Q: What is the target, and where is the site?

A: It is a plasmid stabilization protein from Flavobacteriales, or possibly one domain of it. The site spans its N-terminal strand and neighboring helices. All structures, and all verdicts on whether a swap strengthens, weakens or preserves binding, are computed rather than measured.

Q: The binder is a nanobody, and I number each chain sequentially, without an antibody scheme.

Target: MEKTIIFSQAFHQSIEELIYVLYAKKYFGFKTDSHAYAQKIYDFISINVTMPNSRKSPFNFQQYGKKYIKYKANSHTTWYIFFDQKGDRFVINYILNNHSQEYPELF

Starting binder: QLQLVESGGGLVQAGGSLRLSCTASGSTGDMGWFRQGPGKEREFVAYIYRYDGSTYYADSVKGRFTISRDNAKNTLYLQMNSLKSEDTAVYYCAALIVRGLIANLVWGKGTRVTVSS

Predicted starting complex, target first:
């Protein structure tokens, strides 16, 4: 009756790197604002990864997980969250956005 | 452990309204409603974020259902209007519990809603 969402250390590191970039580029005056923004991403994933709206990961991203979901953060930024599912367990492995230079071909 | 108790289910005619309640035994994070119709898998209905009260709805219920929360009473509500026979289901309350890098979506026992034509 319970679904378990597990955030991998690699995913956590990706989020922490995002926080450093946002803070270092002065988008936030306080590191806690960057962490509050990240917390909404964690909450969105925890709810939405269990929904039937996930998609099959593109070939070049299957190393991060066989499935992904999209999160439209604003009119210009979409986050892509990659995961694997086994039964009621969802392992969240990687995140990137549509501005990332590591997102090949689909950018 | 956290317990969620739903109430407010019953028999109602199509076009009618019902209000569901879910009382939590303690503080929760985000909360939401799911449902399971006869012979179907459990599906998402509505969810509300604790921090800013923002909401998210399944397409099948948008414009007809409204989720709300009273944090002082640890109570989640679902106002269901313009009910259809397709809304017949057991409705489950759910809460998100976060511990470090693990989140659990915890369930209540459900309340039965039957919409007659």
């Amino acid at each position: 009756m319970e679904k378990t969402i597990i955030f991998s250390q690699a995913f956590h590191q990706s989020i922490e790197e995002l926080i450093y970039v946002l803070y270092a580029k002065k988008y936030f005056g306080f590191k806690t604002d960057s962490h509050a923004y990240a917390q909404k991403i964690y909450d969105f994933i925890s709810i939405n990864v269990t929904m039937p709206n996930s998609r099959k990961s593109p070939f070049n991203f299957q190393q991060y997980g066989k499935k992904y979901i999209k999160y439209k953060a604003n009119s210009h930024t979409t986050w892509y969250i990659f995961f694997d599912q086994k039964g009621d367990r969802f392992v969240i492995n990687y995140i990137l956005n549509n501005h990332s230079q590591e997102y090949p071909e689909l950018f | 452990q956290l317990q969620l108790v739903e109430s407010g289910g019953g028999l109602v005619q199509a076009g009618g309204s019902l209000r569901l309640s879910c009382t939590a035994s303690g503080s929760t994070g985000d909360m939401g409603w799911f449902r399971q119709g006869p012979g179907k898998e459990r599906e998402f209905v509505a969810y509300i974020y604790r921090y800013d009260g923002s909401t998210y709805y399944a397409d099948s219920v948008k414009g007809r259902f409204t989720i709300s929360r009273d944090n002082a009473k640890n109570t989640l509500y679902l106002q269901m209007n313009s009910l259809k026979s397709e809304d017949t289901a057991v409705y489950y309350c759910a809460a998100l519990i976060v511990r470090g890098l693990i989140a659990n979506l915890v369930w209540g026992k459900g309340t039965r809603v039957t919409v007659s034509s």

Each round alters the template, meaning the best design so far. Does Tyr47Arg, just before the binder's CDR2 loop, make it stick better?

A: No, predicted binding gets worse. Neither the start nor the variant can be placed reliably on the target, so contacts offer no explanation.

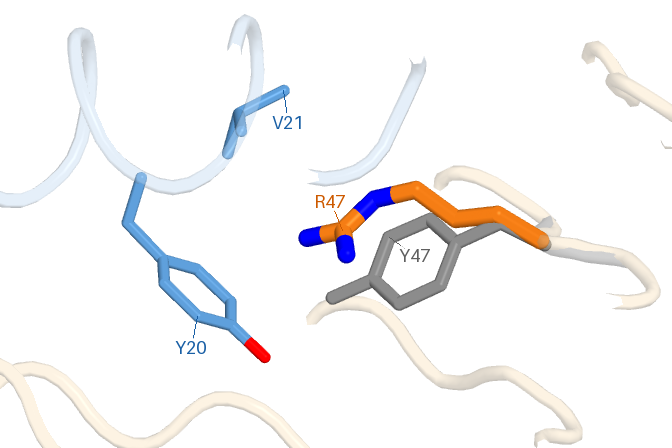
Tyr47Arg with target Tyr20 and Val21, the old binder overlaid on the new pose, with the old side chain gray, the new one orange and target residues blue. These views use one predicted model apiece and draw its polar contacts as dashes; only those that persist from model to model count as bonds in the text.

Q: How would you describe the impact of Asn104Arg, in the binder's CDR3 loop?

A: Negative, according to the prediction. It adds length and positive charge, but the pose remains uncertain.

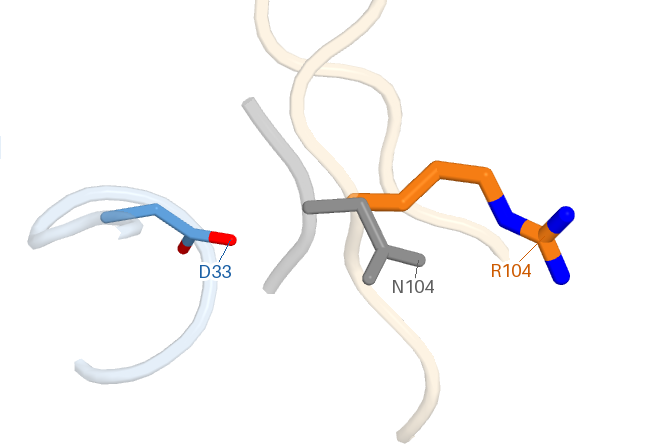
Asn104Arg in overlay, with target Asp33.

Q: Is Leu101Thr, also in CDR3, likely to be harmful?

A: Yes, it is predicted to harm binding. Threonine offers less hydrophobic surface, though without a dependable pose the cause stays open.

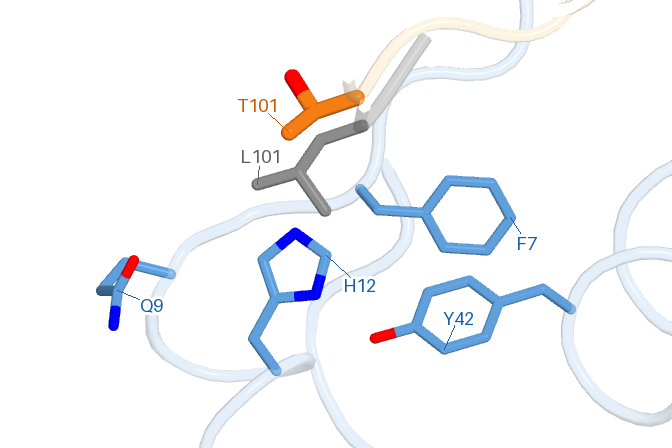
Leu101Thr with target Phe7, Gln9, His12 and Tyr42.

Q: Suppose someone swaps in Asn104Ser. Is that an upgrade?

A: No, a predicted downgrade, again with no settled pose. Both a smaller and a larger side chain trail asparagine in this template.

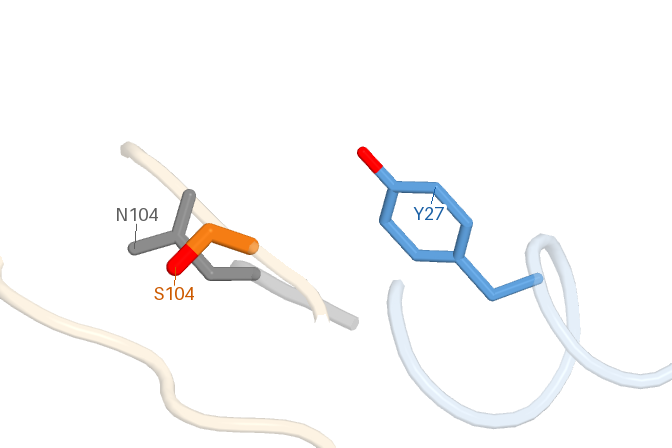
Asn104Ser in overlay, with target Tyr27.

Q: Does Leu96Ser, near the base of CDR3, help the binder stick?

A: No, modelled binding weakens. A small polar group replaces a greasy one, but its partners cannot be identified.

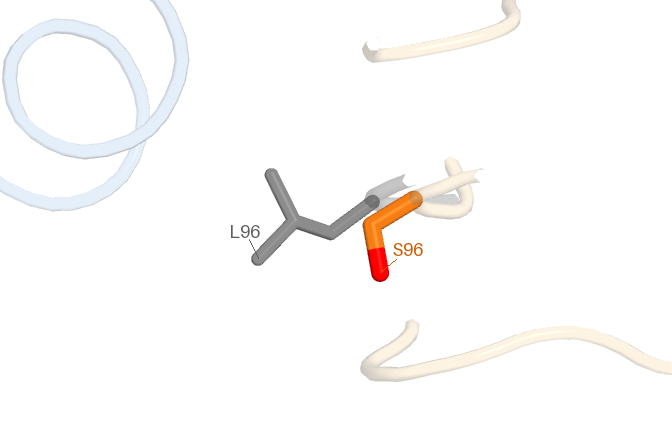
Leu96Ser in overlay, with no target residue near enough to draw.

Q: What is the impact of going larger, with Leu96Trp?

A: Most likely negative, as computed. The bulky ring also leaves the binder's placement unresolved.

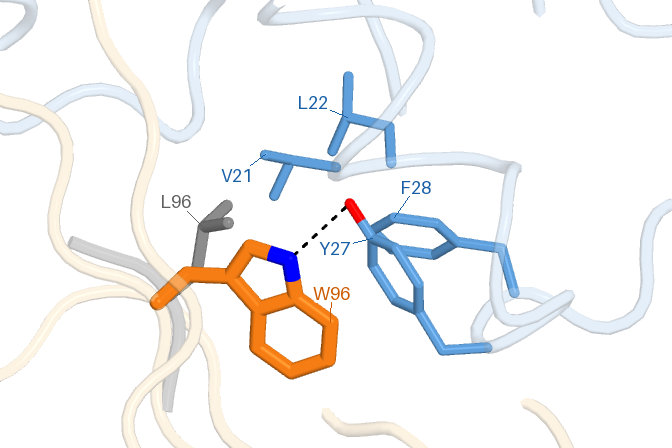
Leu96Trp in overlay, with target Val21, Leu22, Tyr27 and Phe28.

Q: Is Leu105Gly, late in CDR3, likely to hurt?

A: Yes, weaker binding is expected. Glycine removes the side chain and may loosen the loop, but there is no trustworthy pose to support that idea.

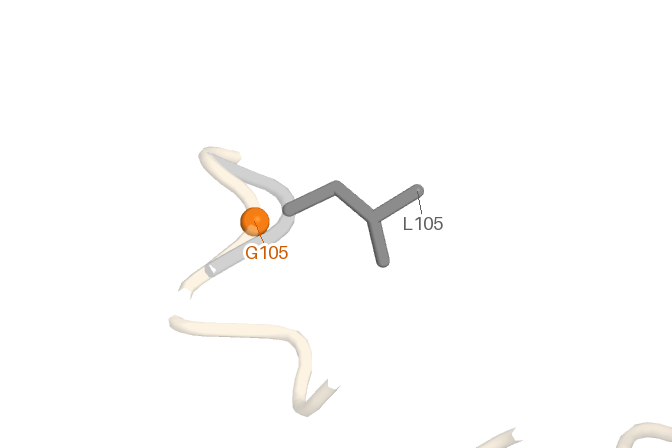
Leu105Gly in overlay, with no target residue close enough to show.

Q: Would Tyr51Val, in CDR2, be an upgrade?

A: Yes, a predicted upgrade, and it becomes the template. The binder now takes a well-defined pose, with its Val51 against target Gln39. A compact side chain may fit beside this helix where the tyrosine ring cannot.

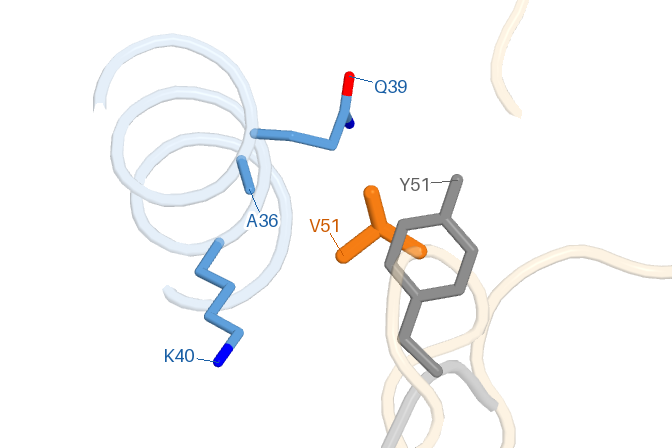
Tyr51Val with target Ala36, Gln39 and Lys40.

Q: In this template, binder Leu96 rests against target Asp43 and Ser46. Does Leu96Met tighten binding?

A: No, predicted binding is far worse, and the pose becomes uncertain. Methionine is also hydrophobic, so leucine's branched shape may be what counts.

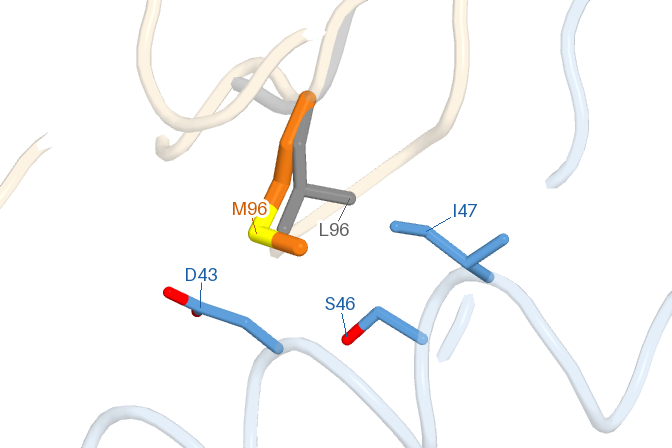
Leu96Met overlaid on the template's pose, with target Asp43, Ser46 and Ile47.

Q: Binder Asp30 lies against the like-charged target Asp43, binder Tyr49 against target Lys40 and Asp43, and binder Leu96 against target Asp43 and Ser46. What is the combined impact of Asp30Ile, Tyr49Phe and Leu96Tyr?

A: Strongly negative in the prediction, with no reliable pose. Losing Leu96 is a plausible cause given the earlier rounds, but the three effects cannot be separated.

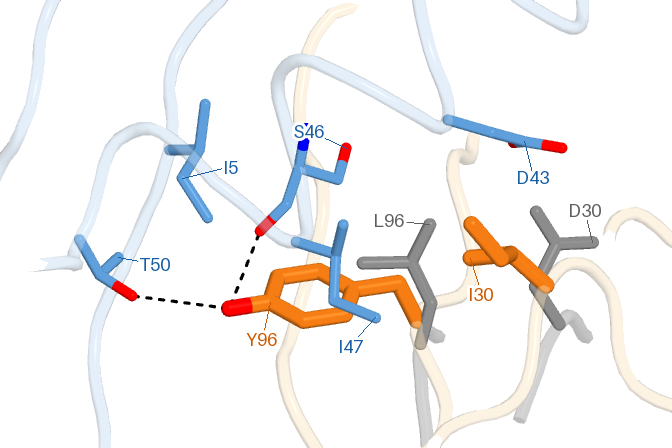
Leu96Tyr and Asp30Ile with target Ile5, Asp43, Ser46, Ile47 and Thr50.

Q: Binder Val51 touches target Gln39, while binder Asp52 and Ser54 hold target Lys40 by a salt bridge and a hydrogen bond, respectively. Are Val51Ile, Asp52Ser and Ser54Gly together likely to be harmful?

A: Yes, the expected harm is large, and the binder has no clear placement. Removing both polar partners of the lysine may be responsible, though the bulkier isoleucine could contribute.

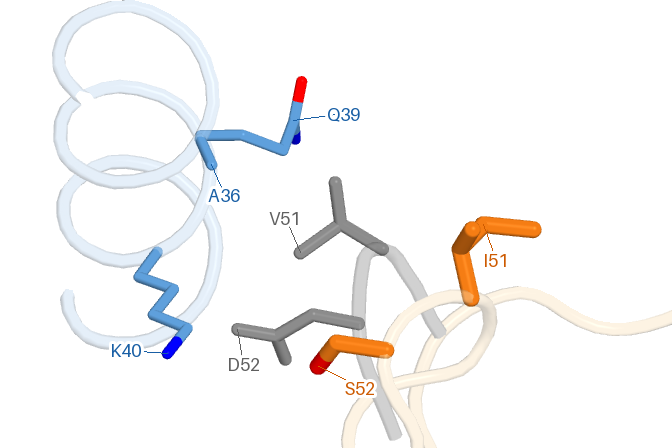
Val51Ile and Asp52Ser overlaid on the template's pose, with target Ala36, Gln39 and Lys40.

Q: Suppose Leu96His replaces the leucine lying against target Asp43 and Ser46. Is that an upgrade?

A: No, a steep predicted downgrade, without a dependable pose. Serine, tryptophan, methionine and histidine all trail leucine, which suggests a need for both its shape and its hydrophobicity.

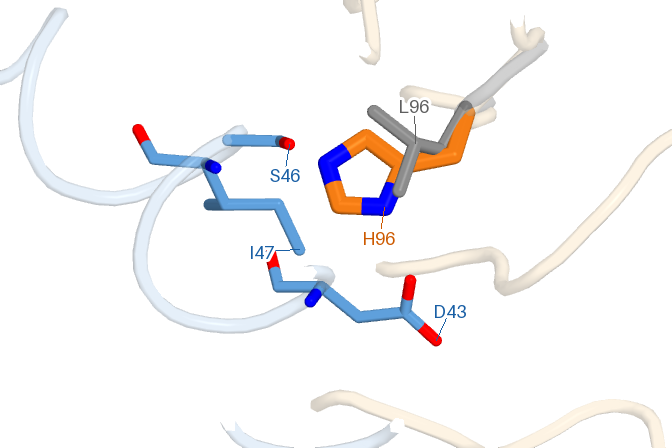
Leu96His overlaid on the template's pose, with target Asp43, Ser46 and Ile47.

Q: Binder Asp30, in CDR1, holds its negative charge close to target Asp43. Does Asp30Ser make the binder stick better?

A: Yes, predicted binding improves greatly, and this is the new template. Ser30 keeps the packing and hydrogen-bonds to target Asp43, while binder Leu96 now also reaches target Ile47. The likely reason is that a neutral hydroxyl turns repulsion into attraction.

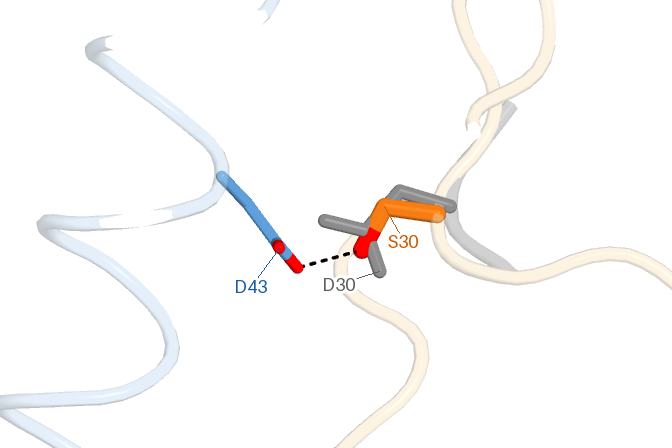
Asp30Ser with target Asp43.

Q: Binder Ser30 bonds to target Asp43, binder Val98 has no lasting contact, and binder Ala103 pairs its backbone with target Ile5. How would you describe the impact of Ser30Thr, Val98Ile and Ala103Tyr?

A: Positive, by the prediction, and all three enter the template. Thr30 keeps serine's contacts, and Ile98 only grazes target Gln39 and Asp43. Tyr103 retains the backbone bond, nestles against target Phe7, Tyr42 and Ser46, and hydrogen-bonds to target Gln39. Binder Leu105 also gains contact with target Thr50, and binder Trp107 gains packing and a backbone bond with target Met1. The tyrosine may help by bridging strand and helix, but no variant isolates it.

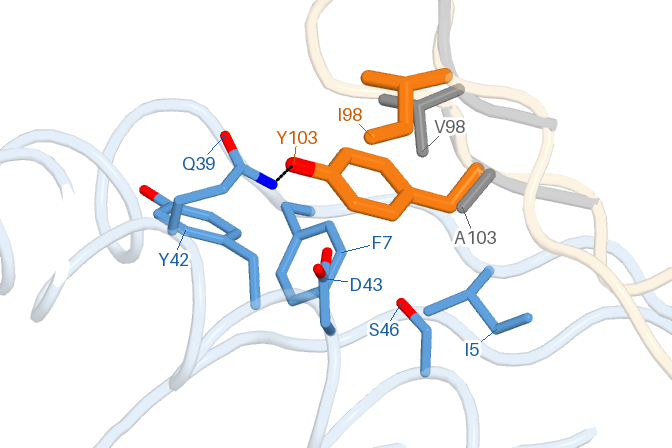
Ala103Tyr and Val98Ile with target Ile5, Phe7, Gln39, Tyr42, Asp43 and Ser46.

Q: Binder Asn104 now leans on target Glu2 and hydrogen-bonds to it and to target Thr4. Is Asn104Arg likely to be harmful in this setting?

A: No, it is predicted to be neutral, and the template stays. Arg104 trades those contacts for a salt bridge with target Glu2, perhaps an even exchange. The same swap sets the starting design back, so its effect seems to depend on context.

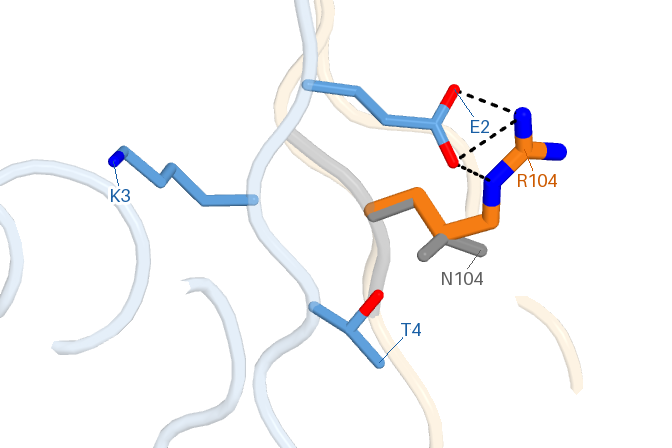
Asn104Arg with target Glu2, Lys3 and Thr4.

Q: Binder Thr30 touches and hydrogen-bonds to target Asp43. Would Thr30Lys be an upgrade?

A: No, a large computed downgrade, and the pose is no longer reliable. Opposite charge alone appears insufficient. The spot probably suits a short hydroxyl side chain and lacks room for lysine.

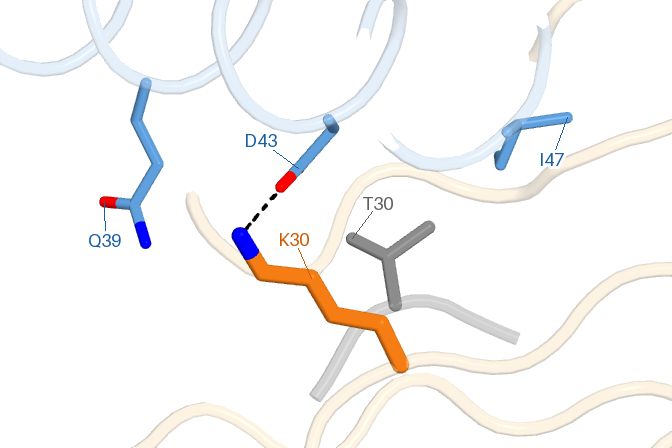
Thr30Lys with target Gln39, Asp43 and Ile47.

Q: Binder Tyr49 sits against target Lys40 and Asp43. Does Tyr49Glu improve binding?

A: No, modelled binding stays roughly level, so the template keeps tyrosine. Glu49 touches both residues but brings a like charge near target Asp43. Elsewhere, binder Phe44 meets target Ile47, binder Trp107 trades target Met51 for Lys3, and binder Leu105 leaves target Thr50. The nearby target Lys40 may offset the repulsion.

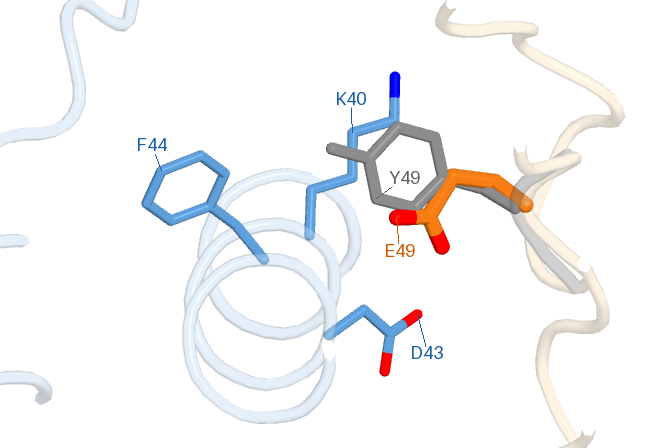
Tyr49Glu with target Lys40, Asp43 and Phe44.

Q: Binder Ser54 bonds to target Lys40, binder Ile102 just brushes target Thr4, Ile5 and Ile6, and binder Asn104 bonds to target Glu2 and Thr4. Are Ser54Thr, Ile102Thr and Asn104Arg likely to hurt?

A: No, the expected effect is neutral, and none is carried forward. Thr54 keeps the hydrogen bond, Thr102 stays marginal, and Arg104 again forms a salt bridge with target Glu2, though binder Trp107 loses target Met51. Most interactions are preserved or replaced, which probably explains the tie.

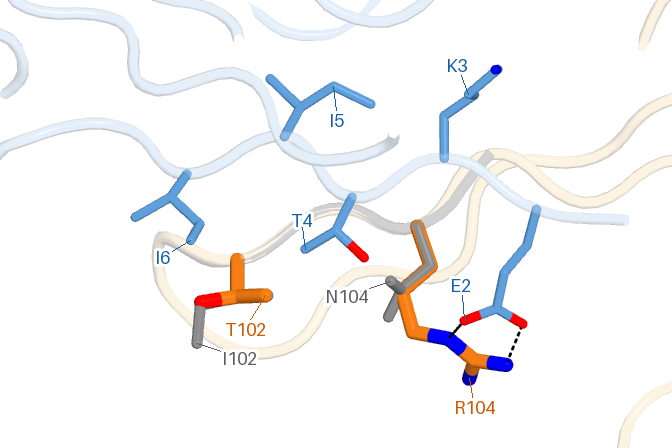
Asn104Arg and Ile102Thr with target Glu2, Lys3, Thr4, Ile5 and Ile6.

Q: Binder Tyr47 touches target Ile47, and binder Asp52 pairs with target Lys40. Binder Leu101 makes a backbone bond with target Phe7 and lies against target Phe7, Gln9 and His12. Are Tyr47Val, Asp52Met and Leu101His likely to be harmful?

A: Yes, predicted binding falls sharply, and the template stands. Val47 scarcely reaches target Ile47, Met52 has no stable partner, and His101 keeps only the backbone bond. The binder also loses Tyr103's bond to target Gln39, Leu105's contact with target Thr50 and Trp107's backbone bond to target Met1.

Binder Arg50 gains a salt bridge with target Asp43, and binder Tyr56 and Leu105 meet target Phe44 and Ile47, respectively. These gains apparently cannot cover the losses, and no single swap can be blamed.

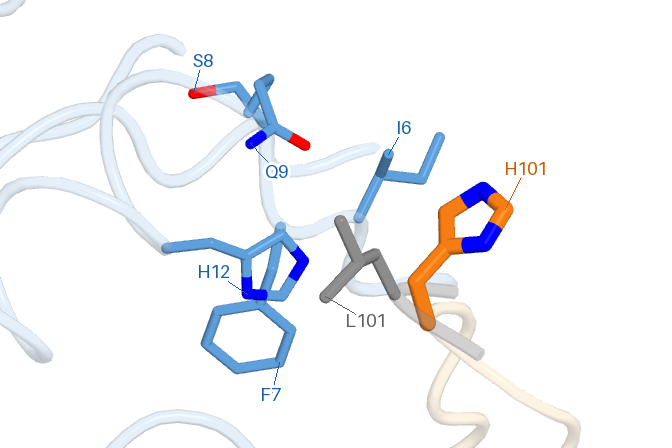
Leu101His with target Ile6, Phe7, Ser8, Gln9 and His12.

Q: Which design comes out best overall?

A: The one carrying Asp30Thr, Tyr51Val, Val98Ile and Ala103Tyr. It is predicted to bind far better than the start, with a confidently modelled interface.

Its sequence: QLQLVESGGGLVQAGGSLRLSCTASGSTGTMGWFRQGPGKEREFVAYIYRVDGSTYYADSVKGRFTISRDNAKNTLYLQMNSLKSEDTAVYYCAALIIRGLIYNLVWGKGTRVTVSS

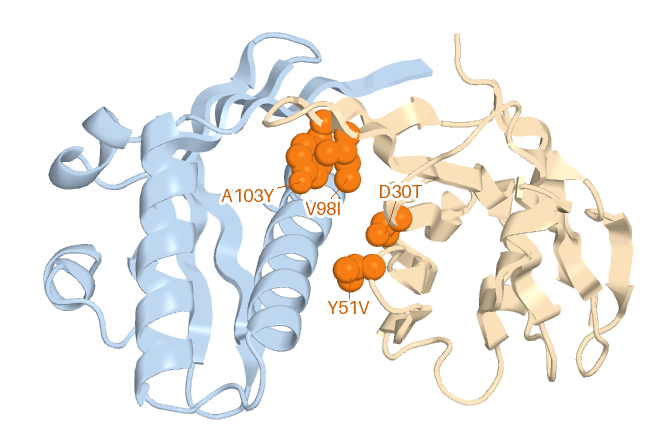
The whole final complex, with the target pale blue, the binder pale orange and side chains that differ from the start as orange spheres.

Q: What does this target want from a binder?

A: The predictions favor pairing with the target's N-terminal strand, through backbone bonds from binder Leu101, Tyr103, Leu105 and Trp107 to target Phe7, Ile5, Lys3 and Met1, respectively. Large hydrophobic or aromatic side chains at these positions add packing, while binder position 104 accepts asparagine or arginine once the interface is established.

Along the helix, they favor serine or threonine at binder position 30 to meet target Asp43, compact valine at 51 and leucine at 96. The best designs also keep binder Asp52 and a hydroxyl at 54 for target Lys40, and binder Tyr47 against target Ile47. Binder positions 49 and 102 appear more tolerant.

They disfavor aspartate or lysine at binder position 30, tyrosine at 51, every tested replacement of Leu96, shrinking Leu101 or Leu105, and combinations that strip target Lys40 of its salt bridge.